# Fitting a nanobody to the strands and loops of a transporter

A surface that mixes greasy and charged side chains poses a chemical problem: covering the greasy parts also strips water from their polar neighbours, which then need new partners. A nanobody faces such a surface on this transporter from Alphaproteobacteria.

Target: MGSNRWSVAVQPGFLFNITPKWSVDLGGDVTIYGHNRHGLGGVEVEKDASYTALGWVNYNASDKTMFSAGATASWGGAETVGSIKGADVESTTVRAAWSQMLNPTTQFLMEVGHDVDAQNTFKRDTTLTLRLAKFF

Starting nanobody: QVQLQESGGGLVQPGGSLRLSCAASGSSFSFNTMGWYRQVPGKERELVATIFSGGDPHFADSARGRFTISRGNAKNTVYLQMNNLKPEDTAVYYCWSLFRGPLGFSTWGQGTQVTVSS

Co-folded model of the target and the binder:
């Protein structure tokens, strides 16, 4: 499902360090979409704004190792194809993560996510994500 | 959310010493990685030193053996002791903080000028 459209997202986030061992992250995303154009004579596709809310509880097992559990909820993003408007997509995903610092500025992350409430979708999925991040 | 405030910069002769301080406000620093970067005008910022929450330090090659880094978690403060300073150490020094969770992000201070000249 290819689309040729521009998007702009705003992604605020907040960190609360509760104790030396525990912290809470809260974050969100609002993505606003431009018109999708399919070249000459194509049907215009519009997409409503989409929203995501997420939170993590983090446990500092050591200076370099952190385990986290969290959840993400997403909604909105209804598409309009010509004059026909589709439904909002709603999903809720639970997540668990292992974060390992490889050096003071490089992080390895392994995350497992599982969809627990997926409305207007076909399937509940489990995902595995591996990330390597460099911080500046 | 987290604000970093550097102090201790200034002018010093070659071979001299300075101690930089960085105070944090907002959230507790107690398990963030802390550190120092420096920037010479027209150059990219470069890492000088970091310190994990448990006190484990790391140094760039240019700083190893001359600089030490420490932290006072109760005061939300990190220190960079710079000894045997050289003209090449002249730069703006920035305090740096990293939260290493899944929504990891870093924060910079405003910087403090260190000038080493004779």

All structures and outcomes here are computed, not measured. Numbering is sequential along each chain, with no antibody scheme. Each mutant is made from, and compared with, the best design so far, and only improvements are carried forward.

## CDR2 and CDR1 at the rim

Gly55, in the binder's CDR2, has no steady target contact. Does Gly55Leu diminish binding?

Prediction: yes. Leucine reaches target Asp63, but a greasy group probably makes a poor neighbour for that charge, and the loop may need glycine's flexibility.

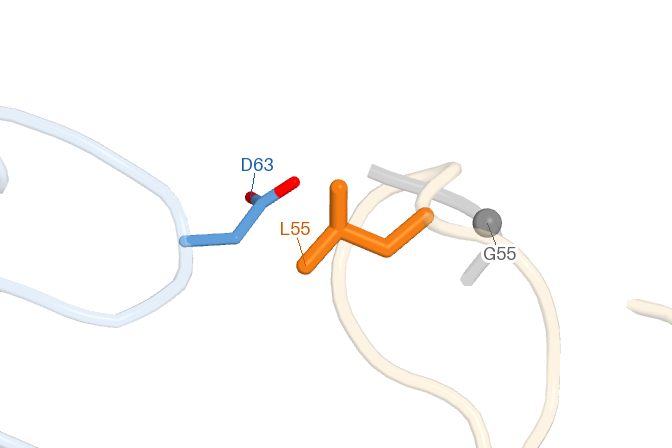
Gly55Leu sits beside target Asp63, with the old residue gray, the new one orange and the target blue. Dashes in these pictures mark polar contacts in a single prediction; the text goes by what most predictions agree on, which may be fewer bonds.

Binder Thr50 rests against target Pro104. Does Thr50Asn favour or disfavour binding?

Prediction: it disfavours binding. Asparagine still meets the proline and neighbours gain contacts, but binder Ser106 loses its hydrogen bond to target Phe136. Threonine's methyl group may suit the nonpolar ring better.

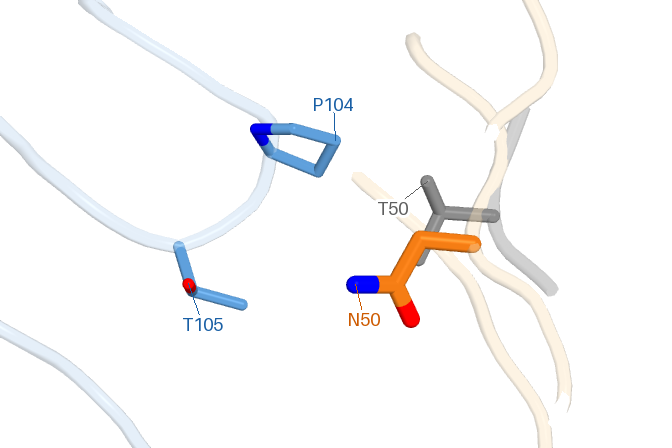
Thr50Asn is shown with target Pro104 and Thr105.

In CDR1, Ser27 only grazes target Leu15. True or false: Ser27Tyr weakens binding?

Prediction: false; it binds about as well. The larger ring also just brushes that leucine, and serine stays.

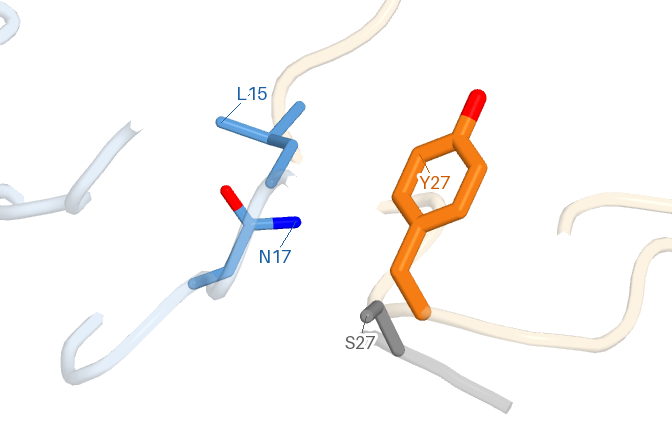
Ser27Tyr appears with target Leu15 and Asn17.

Also in CDR1, Thr33 hardly reaches target Pro104. Is binding diminished by Thr33Asn?

Prediction: no, it is enhanced, and the mutation is kept. Asparagine lies against the proline and hydrogen-bonds to its backbone, while binder Phe52 trades target Asp63 for Asn103. The amide's longer reach probably makes the new bond possible.

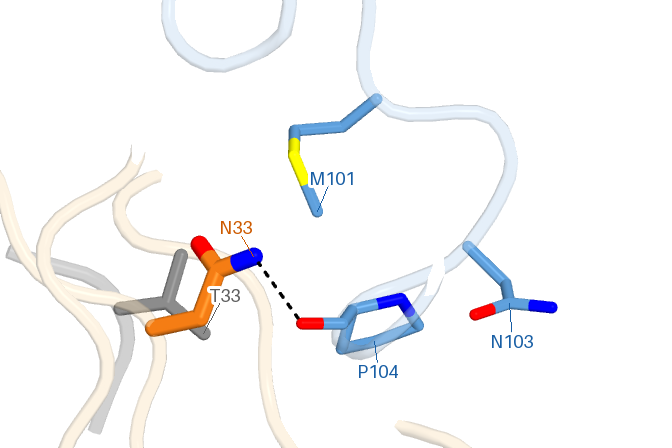
Thr33Asn is shown with target Met101, Asn103 and Pro104.

## CDR3 and its neighbours across the strands

In CDR3, Leu103 touches target Asp25, Leu54 and Trp56. Does Leu103Arg help or hinder binding?

Prediction: it helps, and joins Asn33 in the best design so far. Arginine forms a salt bridge with target Asp25 and keeps Leu54, though it leaves Trp56. It likely gives the acid a partner while its hydrocarbon stem covers the leucine.

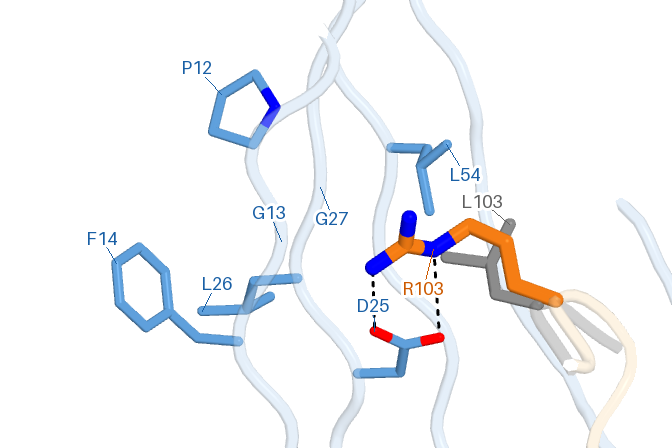
Leu103Arg appears with target Asp25 and Leu54.

Binder Pro102 nestles against target Trp56, Ser68 and Ala97. True or false: Pro102Ser weakens binding?

Prediction: true. Serine keeps target Trp56 and a backbone hydrogen bond to Arg131, but loses the other two contacts. Proline's ring probably fills the spot better and stiffens the loop.

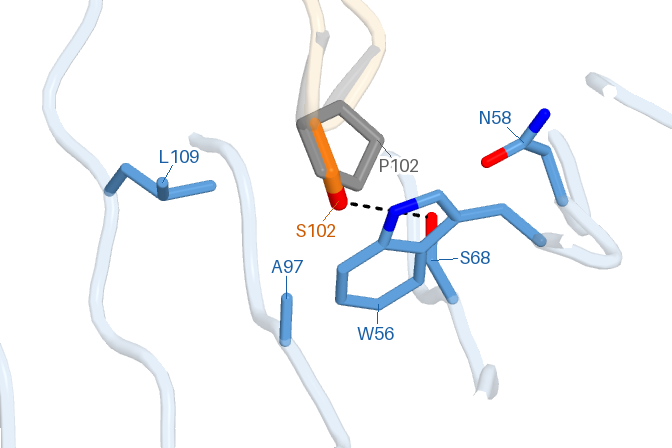
Pro102Ser is shown with target Trp56, Ser68 and Ala97.

The backbone of binder Gly54 hydrogen-bonds to target Asp63. Binder Trp96 covers target Thr105, Phe135 and Phe136, bonding to the last one's backbone. Do Gly54Asn and Trp96Gln together diminish binding?

Prediction: yes, greatly. Asparagine still bonds to target Asp63, but glutamine scarcely reaches Phe136, and binder Asp56 loses its salt bridge to target Lys64. Lost aromatic packing is a likely cause, though neither mutation is tested alone.

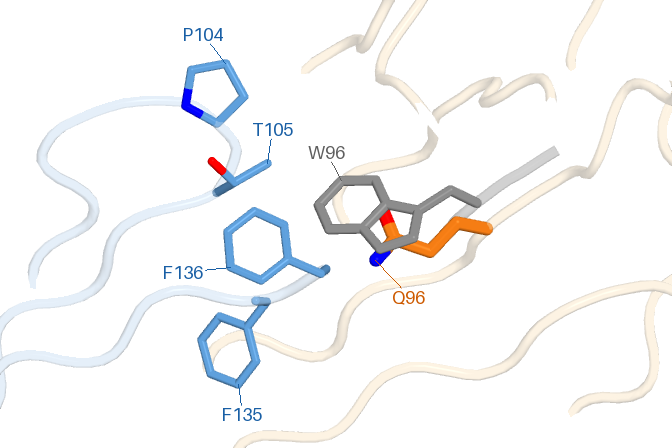
Trp96Gln appears with target Thr105, Phe135 and Phe136.

Binder Ser53 bonds to the backbone of target Asp63, while binder Arg100 hydrogen-bonds with target Asn60, Ser62, Asp63, Ser99 and Gln107. Does Ser53Arg with Arg100Leu favour or disfavour binding?

Prediction: the pair disfavours it. The new arginine takes over the first three partners, while leucine touches target Met66 and Met101 without hydrogen bonds. The relocated network may be an incomplete substitute, but either mutation could be responsible.

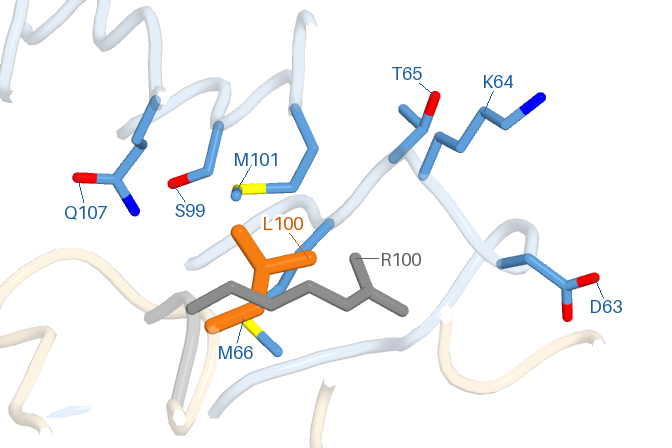
Arg100Leu is shown with target Asp63, Met66, Met101 and Gln107.

Binder Pro102 still sits against target Trp56, Ser68 and Ala97. True or false: with Pro102Arg, the nanobody binds less well?

Prediction: true, far less well. Arginine reaches target Leu109 but abandons Ser68 and Ala97, and binder Arg103 loses target Leu54. As with serine, the compact ring seems to be missed, and a long charged chain may also disturb its neighbour.

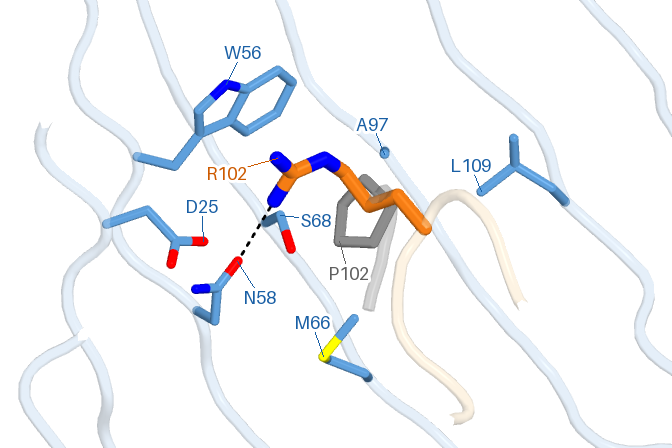
Pro102Arg appears with target Trp56, Ser68, Ala97 and Leu109.

Binder Arg103 pairs with target Asp25 and leans on Leu54. Is binding diminished by Arg103Lys?

Prediction: yes. Lysine keeps the leucine contact but loses the salt bridge. Positive charge alone appears insufficient; arginine's reach and broad tip probably matter.

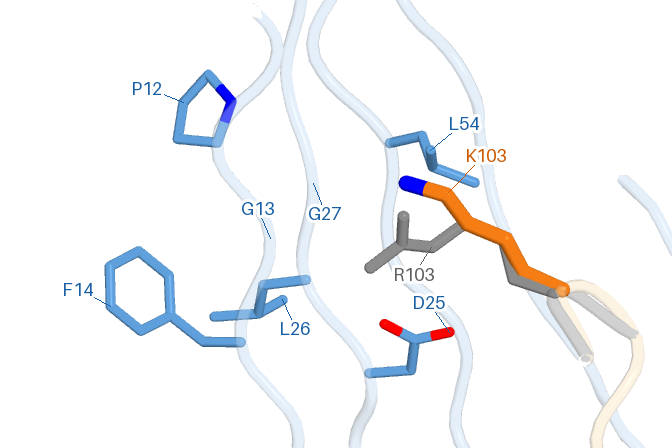
Arg103Lys is shown with target Asp25 and Leu54.

## Around the target's loops

Binder Asn33 hydrogen-bonds to the backbone of target Pro104. Does Asn33Phe help or hinder binding?

Prediction: it hinders. The ring meets target Met101 instead, and binder Asp56 loses its salt bridge. Neither phenylalanine nor the original threonine makes the backbone bond, which supports that bond as asparagine's advantage.

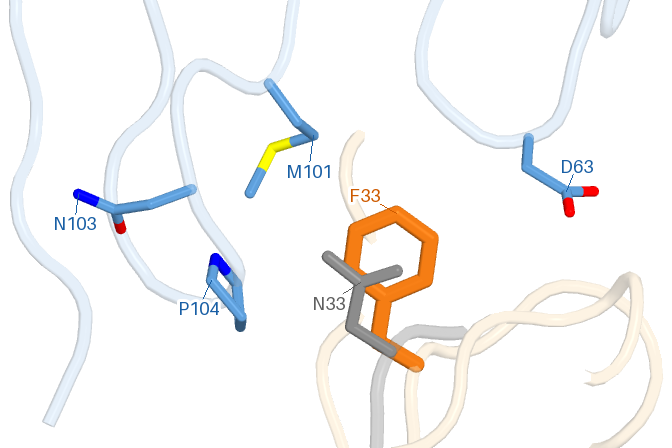
Asn33Phe appears with target Met101 and Pro104.

Binder Phe31 spreads over target Asn17, Pro20 through Ser23, and Asn60; binder Phe52 touches target Lys64, Asn103 and Pro104. True or false: Phe31Leu with Phe52Tyr weakens binding?

Prediction: false; binding is about level, and neither is kept. Leucine retains only target Asn17 and Pro20, while tyrosine preserves all three of its partners. The outer contacts of binder Phe31 may contribute little.

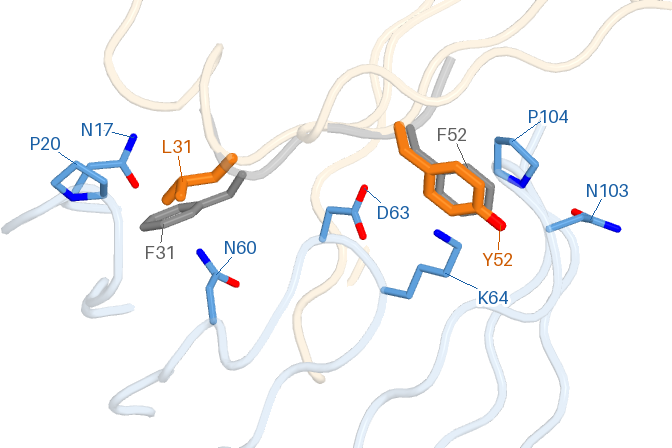
Phe31Leu and Phe52Tyr are shown with target Asn17, Pro20, Lys64 and Pro104.

Binder Ser27 now hydrogen-bonds with target Leu15 and Asn17, while binder Ile51 skims target Pro104. Do Ser27Glu and Ile51His diminish binding?

Prediction: yes. Glutamate loses both bonds, and histidine remains at the margin. The contacts do not settle the cause; the added charge or a disturbance within CDR2 could contribute.

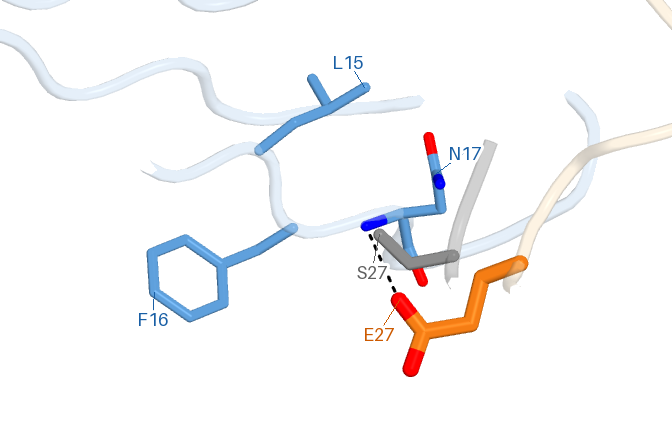
Ser27Glu appears with target Leu15 and Asn17.

In CDR3, Leu98 lies against target Phe135. Does Leu98Lys favour or disfavour binding?

Prediction: it disfavours binding. Lysine keeps that contact, but binder Ser106 loses its bond to target Phe136. An unpaired charge in this greasy spot is probably costly.

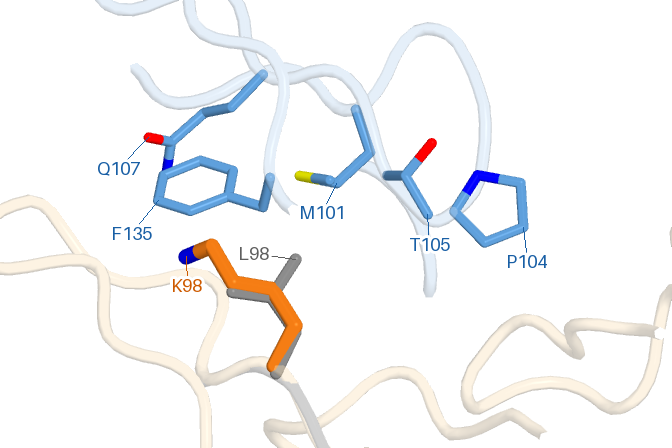
Leu98Lys is shown with target Met101 and Phe135.

Binder Arg100 has partners that include target Asn60 and the backbone of Ser62 and Asp63. True or false: Arg100Tyr weakens binding?

Prediction: false; it binds about as well, and arginine stays. Tyrosine loses the bonds to target Asn60 and Ser99, keeps those to Ser62, Asp63 and Gln107, and touches Met66 and Met101. Hydrogen bonding plus packing may matter more here than charge.

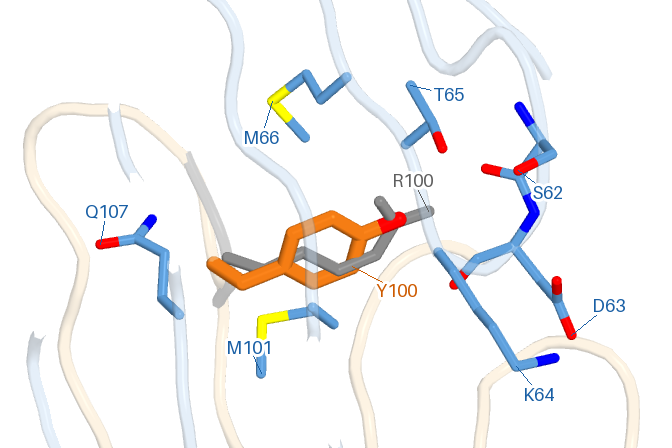
Arg100Tyr appears with target Ser62, Asp63, Met66 and Met101.

Binder Ser27 still bonds with target Leu15 and Asn17. Is binding diminished by Ser27Gly?

Prediction: no, it is essentially unchanged, and serine stays. Both bonds vanish, so their loss alone is unlikely to explain the result for Ser27Glu with Ile51His.

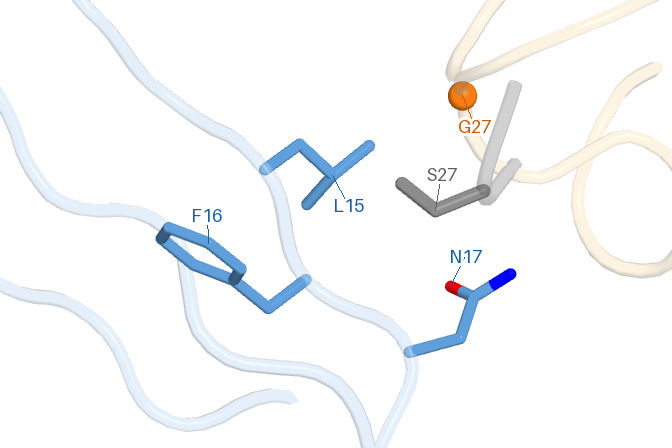
Ser27Gly is shown with target Leu15 and Asn17.

Binder Phe52 rests on target Lys64, Asn103 and Pro104. Does Phe52Tyr alone help or hinder binding?

Prediction: it does neither, and is not kept. Tyrosine adds a hydrogen bond to the backbone of target Asn103, which may merely replace one made with water.

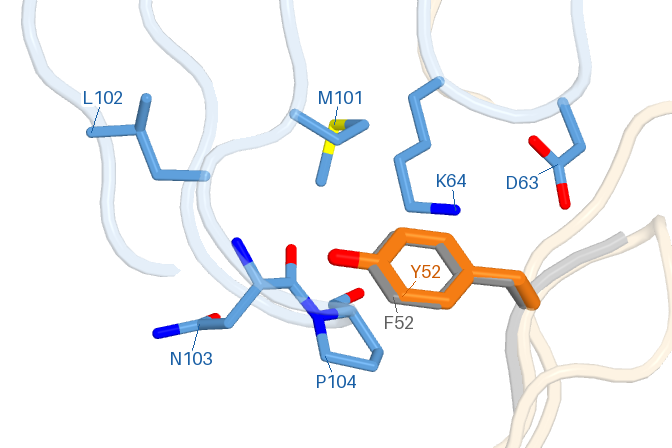
Phe52Tyr appears with target Lys64, Asn103 and Pro104.

## The flanks of CDR3

Binder Phe99 touches target Leu15, and binder Gly104 only brushes target Phe135. True or false: with Phe99Arg and Gly104Pro, the nanobody binds less well?

Prediction: false; it binds better, and both are kept. Arginine retains the leucine contact, proline settles against target Phe135, and binder Arg103 gains packing against target Asp25 and Trp56, though binder Phe31 loses some contacts. Proline may brace the loop, but neither mutation can be credited alone.

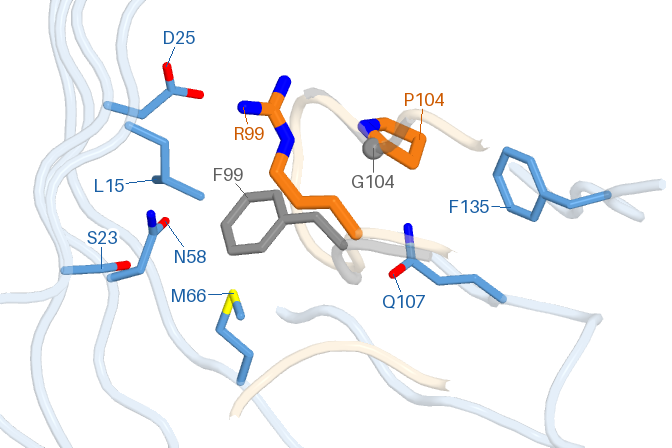
Phe99Arg and Gly104Pro are shown with target Leu15, Asp25 and Phe135.

## The whole interface

The best design overall combines Thr33Asn, Phe99Arg, Leu103Arg and Gly104Pro. It is predicted to bind far better than the start, with a confidently modelled interface.

Final nanobody: QVQLQESGGGLVQPGGSLRLSCAASGSSFSFNNMGWYRQVPGKERELVATIFSGGDPHFADSARGRFTISRGNAKNTVYLQMNNLKPEDTAVYYCWSLRRGPRPFSTWGQGTQVTVSS

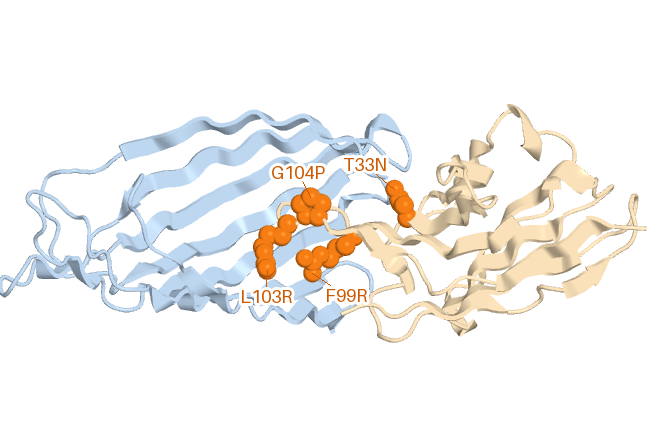
The final complex shows the target in pale blue and the binder in pale orange, with mutated side chains as orange spheres.

The predictions favour precisely placed polar groups on the binder: arginine at 103 for target Asp25, and asparagine at 33 for the backbone of target Pro104. Around these, they favour compact binder Pro102 against target Trp56, and binder Leu98 and probably Trp96 over the target's terminal phenylalanines. Binder Arg99 and Pro104 are favoured as a pair.

Binder position 100 accepts arginine or tyrosine, both able to pack and donate hydrogen bonds. Position 52 takes phenylalanine or tyrosine, and 27 tolerates several uncharged residues.

The predictions argue against replacing binder Pro102, and against lysine at 98 or 103, asparagine at 50, and bulky greasy groups at 33 or 55. An extra contact is no guarantee of a predicted gain, so check which target group a side chain meets and what its neighbours give up.